Substitutions in a minibinder against flagellar FliJ

The target is the bacterial flagellar protein FliJ.

Target sequence: MSRLKILSKLLEIKKNNLEKYELDLRKTRYELHLEEEKLENLKNKLKESSNLYNDNQVSIGELELIHNYIEALTKETKERKRTLEIKEKEFEEKKNQVLSIYRESKLIELLGKKIQFEEEKKKAIREQQWIDFISLLKKVNR

Starting binder: SSVIIRIISAIAEAAARLTVSLRKLRHRARRVFKQLANADDDDDIEDLIERLLRIIRFIIKTLRIIKKLDKILDKAD

Folding the sequences together gives this model.
């Protein structure tokens, strides 16, 4: 019984940790999704920048504004890509932590079931031995 | 004076040649913008942006030179 009690306590601790890490993983996934959306928006702004040029821009000042705008969008895109890589790595690390805790919980659970099955088997053997003994006593006291 | 007239004529010819170059650069910029609008691959988009920024810088430089040459020609009149 103390082995099963210890394993049950360990399983409870692992399941509580699993819930905590799963919530953190979901938060990281959401943050990753937000960065992906920022990059898609920047890509669309770069593609749409042609509309600024097609307005018959003839002044040097207006051309400089267009150049600086595209350059600024390009710089921000590079920064967002770096942030995305960091978030992707962070997500992968947290995903592996969740999987590790899940695997440990499954092993503890399976071990507990194995121990319970072996104890039930031993109990059934003892009960059959008792039944056989009582049957023998009934034959002798006849 | 014939020396002054020859210098003015050379400046006018340079301005005319730069105006032709400007038209070609603007046409190329429009084509690159169109390619950028239709691009899907990130590497292609990056290449098109680098090309586009280079073309716009050449357009700005060409316009500045034409403006300087026109100012010289206006003073000669």
């Amino acid at each position: 019984m103390s082995r099963l009690k210890i394993l049950s306590k360990l399983l409870e601790i692992k399941k509580n940790n699993l819930e905590k890490y799963e919530l953190d993983l979901r938060k990281t996934r959401y943050e990753l999704h937000l960065e992906e959306e920022k990059l898609e928006n920047l890509k669309n702004k770069l593609k749409e920048s042609s509309n600024l040029y097609n307005d018959n821009q003839v002044s040097i000042g207006e051309l400089e504004l267009i150049h600086n705008y595209i350059e600024a969008l390009t710089k921000e895109t590079k920064e967002r890509k770096r942030t995305l890589e960091i978030k992707e790595k962070e997500f992968e690390e947290k995903k592996n932590q969740v999987l590790s805790i899940y695997r440990e919980s499954k092993l503890i659970e399976l071990l507990g079931k194995k121990i319970q099955f072996e104890e039930e088997k031993k109990k059934a053997i003892r009960e059959q031995q008792w039944i056989d003994f009582i049957s023998l006593l009934k034959k002798v006291n006849r | 004076s014939s020396v002054i007239i020859r210098i003015i004529s050379a400046i006018a010819e340079a301005a005319a040649r730069l105006t032709v170059s400007l038209r070609k650069l603007r046409h190329r910029a429009r084509r690159v913008f169109k390619q950028l609008a239709n691009a899907d691959d990130d590497d292609d988009i990056e290449d098109l942006i680098e090309r586009l920024l280079r073309i716009i810088r050449f357009i700005i430089k060409t316009l500045r030179i034409i403006k300087k040459l026109d100012k010289i020609l206006d003073k000669a009149d």

All structures here, and all verdicts on whether binding strengthens, weakens or holds, are computed rather than measured.

Q: What do A37Q and I59M do to the starting binder?

A: Predicted affinity increases. On helix 1, A37 only grazes target K47, whereas glutamine reaches target S50 and hydrogen bonds to it. On helix 2, the longer M59 settles against target Y53 and L63. Either may help, and both enter the baseline, the best design so far.

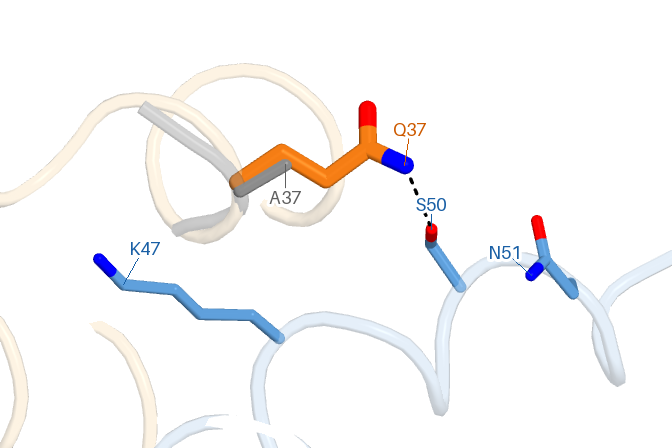
A37Q beside target K47, S50 and N51, with the old side chain gray, the new one orange and target residues blue. These views use one predicted model apiece and draw its polar contacts as dashes; the discussion ignores those that don't recur across predictions.

Q: How does a candidate with F33I, D42Q, L53F and I60T fare?

A: Predicted affinity decreases sharply. No reliable pose emerges, so only the old contacts offer clues. The substitutions remove an aromatic ring lying against target Y53 and I70 and a charge paired with target K43, and alter hydrophobic contacts along helix 2.

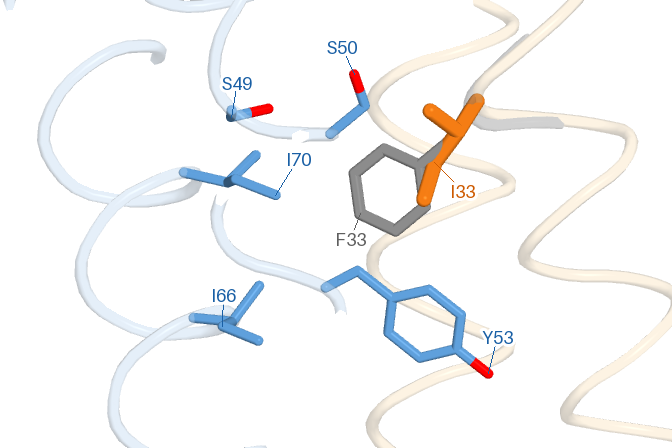
F33I laid onto the earlier pose, near target S50, Y53 and I70.

Q: What about R26T, F33I, L52Y and K67H?

A: There is a large decrease in predicted affinity. I33 keeps target S50 and Y53 but loses S49 and I70, although binder Y52 now meets the latter. T26 hydrogen bonds to target Y53, while histidine at 67 lets go of target I60. Hydrogen bonds from binder Q37 and R57 also disappear, so the damage may be shared.

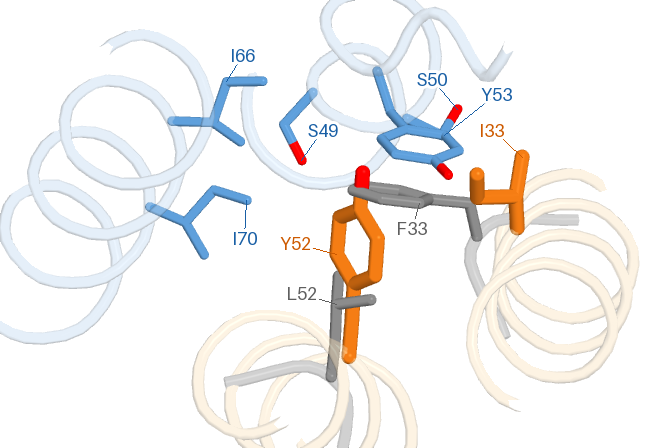
F33I and L52Y among target S49, S50, Y53 and I70.

Q: What follows from R26K, A39S, L52E and R57M?

A: Predicted affinity falls steeply. K26 loses the backbone hydrogen bond to target Y53, and M57 touches target H67 without arginine's hydrogen bond. S39, in the loop, preserves its backbone bond to target K47. E52 presses a charge against target Y53, which may be costly to strip of water.

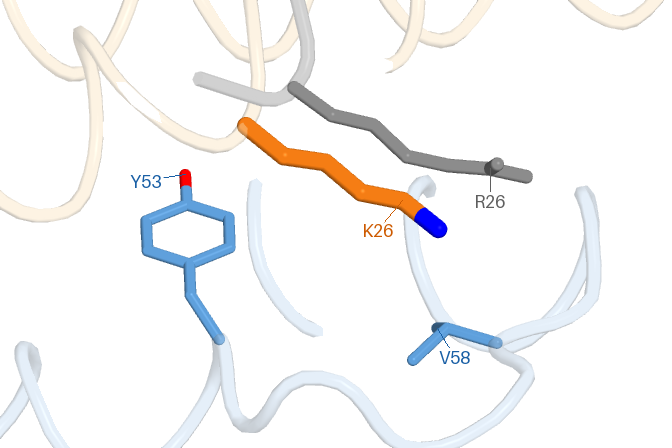
R26K near target Y53 and V58.

Q: How does the baseline respond to A29G with L52F?

A: Its predicted affinity decreases greatly, and the complex cannot be modelled with confidence. A29 and L52 only brush target Y53 and I70, respectively, so lost contacts explain little. Glycine may loosen helix 1, or phenylalanine may crowd the interface.

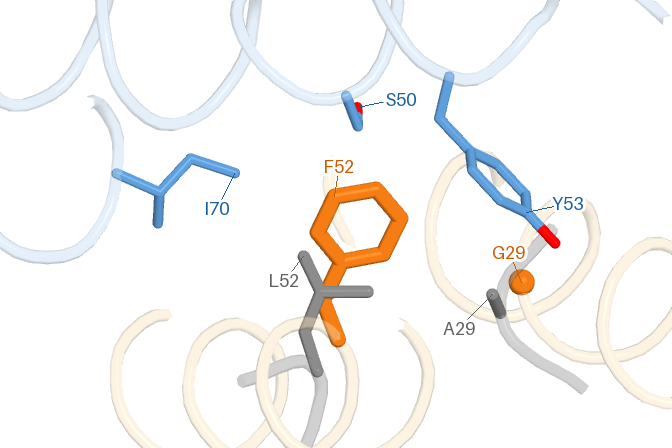
L52F and A29G with target S50, Y53 and I70.

Q: What happens with F33N and R64K?

A: Predicted affinity decreases. N33 hydrogen bonds to target S50 and N51 but gives up the ring's contacts with target Y53 and I70. K64 retains the salt bridge to target E64. In this setting, the new polar contacts seem not to repay the lost nonpolar ones.

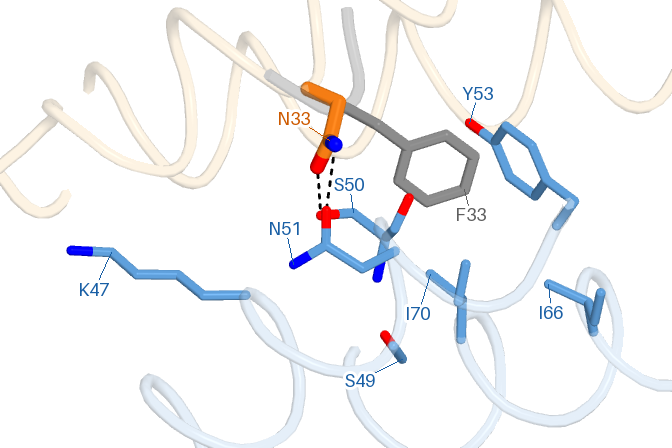
F33N facing target S50, N51, Y53 and I70.

Q: And R26K, A29S, R30H and L36R, all on helix 1?

A: Predicted affinity drops far below the baseline's, with no dependable pose. Replacing R30 probably sacrifices its salt bridge to target D55, and R36 puts a positive charge where leucine rests against target K47. Neither effect is isolated.

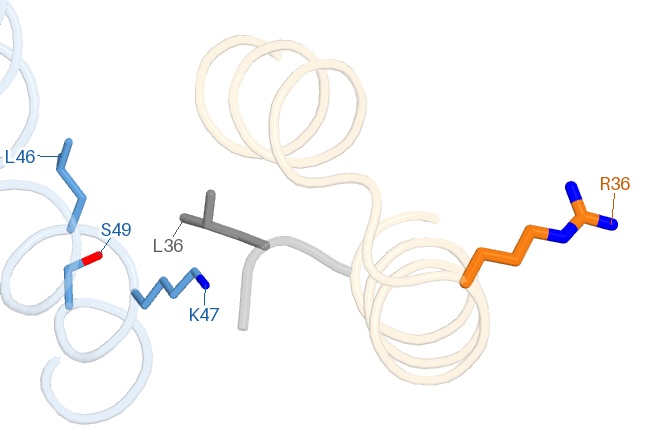
L36R laid onto the earlier pose, beside target L46, K47 and S49.

Q: Where do F33W, L63S, R64S and K67R lead?

A: To a large decrease in predicted affinity. W33 hydrogen bonds to target S49 and trades target I70 for I66. On helix 2, S64 forfeits the salt bridge to target E64. S63 and R67 still touch target I60, but serine offers it little nonpolar surface, which may add to the loss.

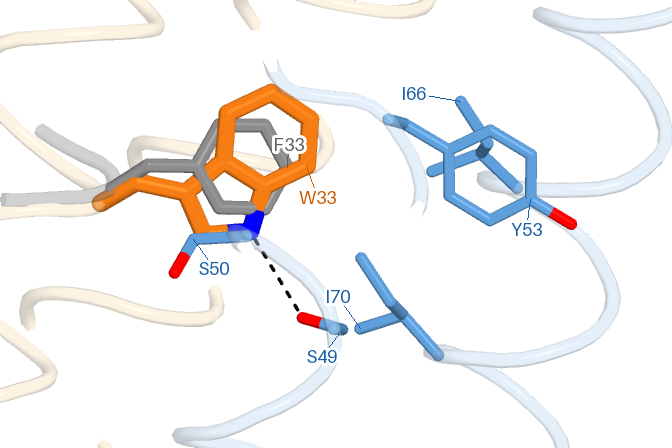
F33W among target S49, S50, Y53, I66 and I70.

Q: What comes of R26L, A29R, A39V and R64E?

A: Predicted affinity goes down. R29 gains a salt bridge to target D55 and V39 keeps its backbone bond, but L26 exchanges a hydrogen bond to target Y53 for contact with target V58. Glutamate at binder position 64 faces the target's own E64, probably turning attraction into repulsion.

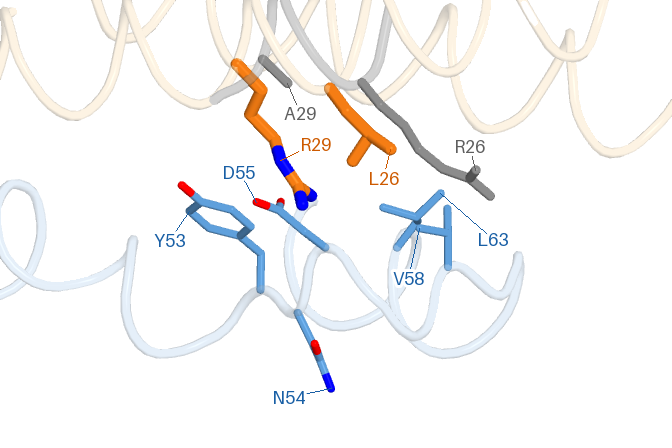
R26L and A29R near target Y53, D55 and V58.

Q: How do F33M and K67R compare with the baseline?

A: They lower predicted affinity. Flexible M33 holds target S50 and Y53 but not S49 or I70, and R67 makes only glancing contact with target I60. Either looser fit could be responsible.

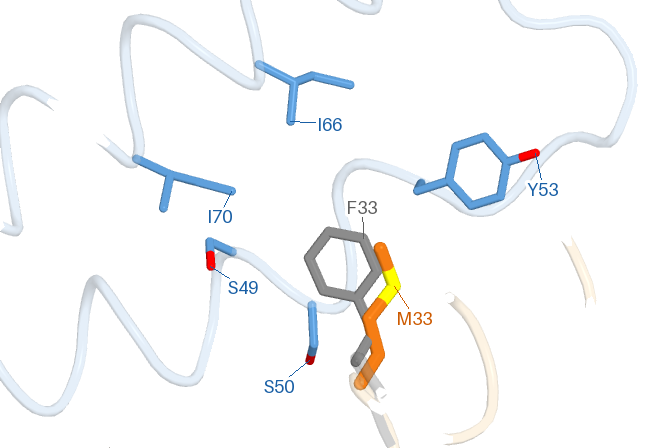
F33M beside target S49, S50, Y53 and I70.

Q: What is the effect of A29Y, E46I, I49A and I56L?

A: Predicted affinity increases. Y29 lies against target Y53 and hydrogen bonds to the backbone of target S50, while binder F33 shifts off that tyrosine. I46 meets target T77 and K78, where glutamate has no steady partner. The smaller A49 still touches target L46, and L56 keeps target H67 but loses target L63. The added surface at 29 and 46 is a plausible cause, and all four substitutions join the baseline.

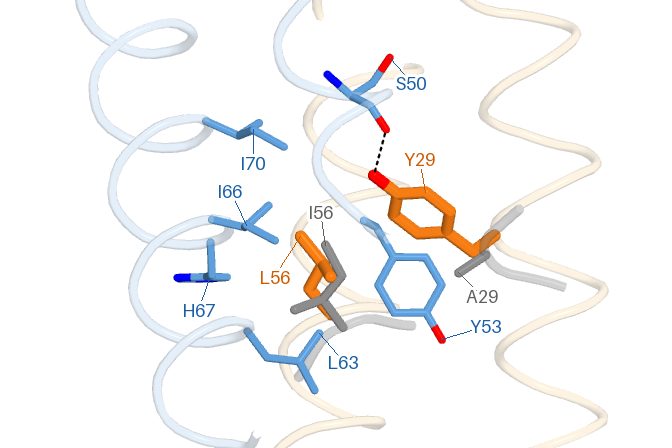
I56L and A29Y with target S50, Y53, L63 and H67.

Q: What do F33Y, L36M, D42I and A49V bring?

A: Predicted affinity is about unchanged. Y33 adds a hydrogen bond to target N51, M36 stays on target K47, and V49 reaches target T74. I42 swaps the salt bridge to target K43 for contact with target L39 and T77. Gains and losses may cancel, and the baseline stays.

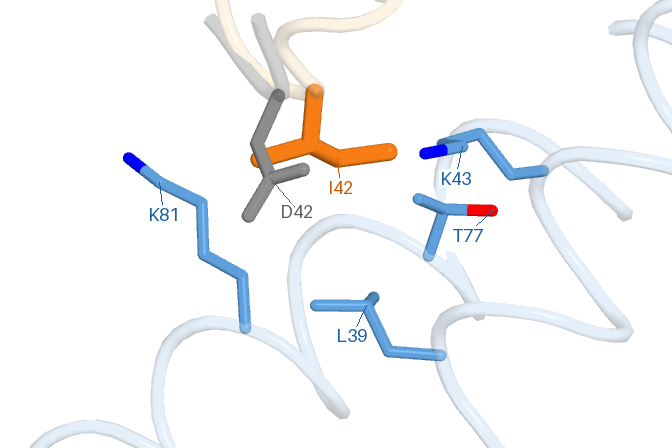
D42I among target L39, K43, T77 and K81.

Q: How does the candidate with V3L, R26Q, F33N and D43Q do?

A: Its predicted affinity rises, and it becomes the baseline. Q26 keeps a hydrogen bond to target Y53 and adds another to the backbone of target D55. N33 again bonds to target S50 and N51. L3 has no steady target contact, and Q43 loses a salt bridge to target K81. F33N also appears in an earlier, losing candidate; perhaps the ring is dispensable now that binder Y29 covers target Y53, though no variant isolates this.

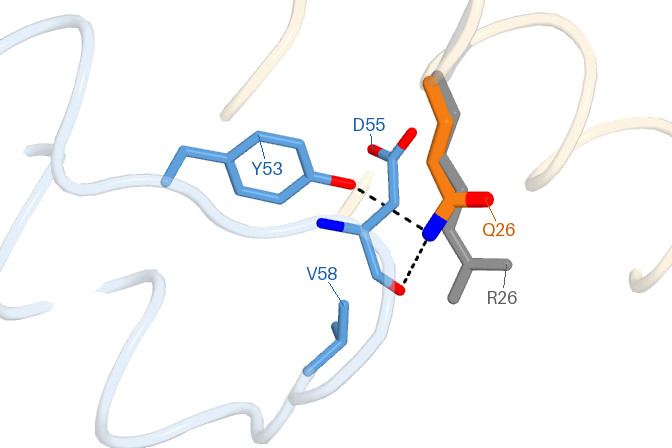
R26Q near target Y53, D55 and V58.

Q: What changes with L53F and I60M?

A: Predicted affinity holds roughly level. On helix 2, F53 extends to target T74 and M60 to target H67. Binder R57 gains a salt bridge to target E71 as binder R64 loses its own to target E64, possibly an even trade. Neither substitution is kept.

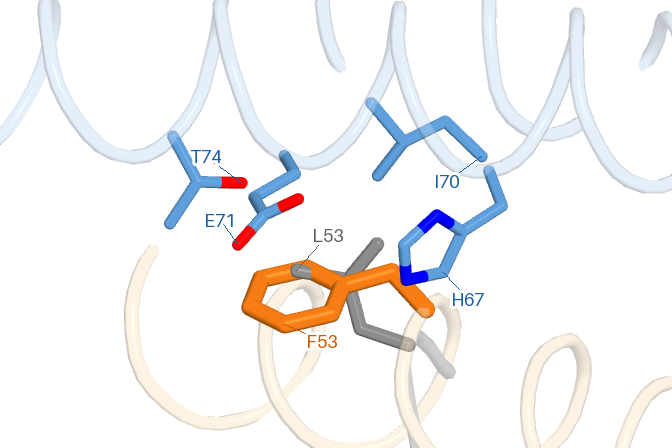
L53F beside target H67, I70, E71 and T74.

Q: What about R57T with K67G?

A: There is little change in predicted affinity, and the baseline stands. T57 hydrogen bonds to target H67, where arginine simply leans on it, and G67 abandons target I60. That outlying contact may be expendable, or the new bond may offset it.

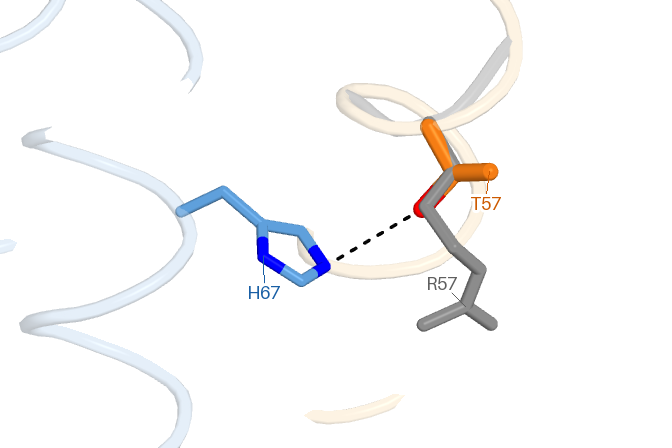
R57T next to target H67.

Q: What results from Y29F, L36H, L52R and L53F?

A: Predicted affinity decreases. Without its hydroxyl, F29 cannot bond to the backbone of target S50, and binder Q26 and N33 lose hydrogen bonds too. R52 bonds to target S49 and the L46 backbone, while H36 and F53 broaden their contacts, apparently too little to compensate.

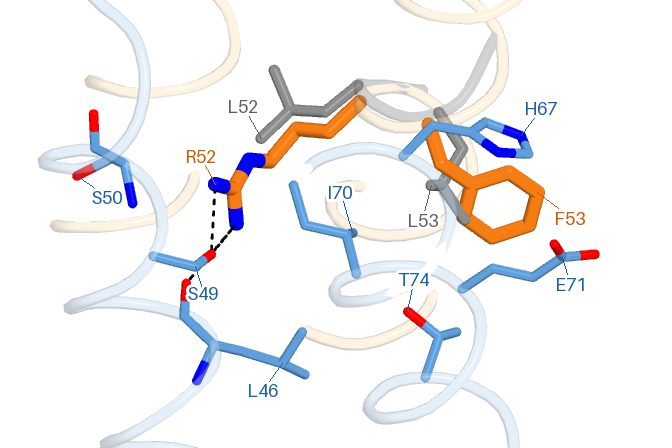
L53F and L52R with target L46, S49, H67 and I70.

Q: How do Y29A, N33S, I46L and R57K turn out?

A: Predicted affinity declines. A29 and S33 both hydrogen bond to target Y53, but binder Q26 loses its bonds to target Y53 and D55. L46 preserves the contacts with target T77 and K78, while K57 scarcely reaches target H67. The rearranged helix 1 network is a possible cause.

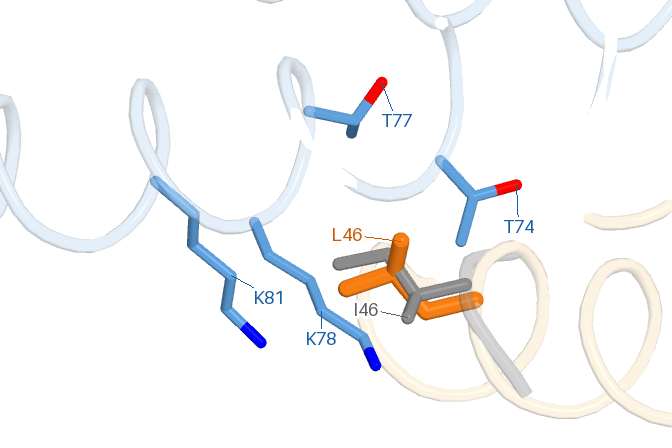
I46L near target T74, T77, K78 and K81.

Q: Which design is best overall?

A: The one carrying V3L, R26Q, A29Y, F33N, A37Q, D43Q, E46I, I49A, I56L and I59M. Its predicted affinity is far above that of the start, and its interface is modelled with confidence.

Final binder: SSLIIRIISAIAEAAARLTVSLRKLQHRYRRVNKQLQNADDDQDIIDLAERLLRILRFMIKTLRIIKKLDKILDKAD

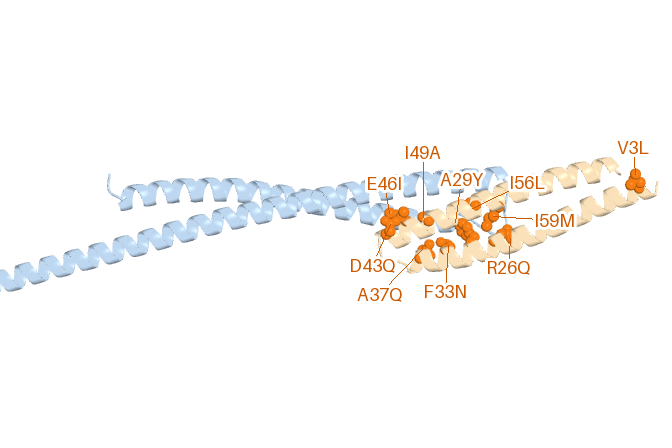
The whole final complex, with the target pale blue, the binder pale orange and side chains that differ from the start as orange spheres.

Q: What does this target want from a binder?

A: On helix 1, the predictions favor hydrogen bonding side chains facing target S50, N51, Y53 and D55: amides at 26, 33 and 37, and tyrosine at 29, with R30 supplying a salt bridge. On helix 2, they favor nonpolar residues at 46, 49, 53, 56, 59, 60 and 63, bordered by complementary charges, with binder D42, E50 and R64 opposite target K43, K78 and E64. Positions 42, 53, 57, 60 and 67 show some tolerance.

Because substitutions come in groups, the cautions are inferences. The predictions disfavor removing the ring at 33 without tyrosine at 29, replacing that tyrosine, and placing glutamate at 52 or 64, arginine at 36 or glycine at 29. Extra contacts alone do not reliably raise predicted affinity, especially when existing hydrogen bonds are lost in exchange.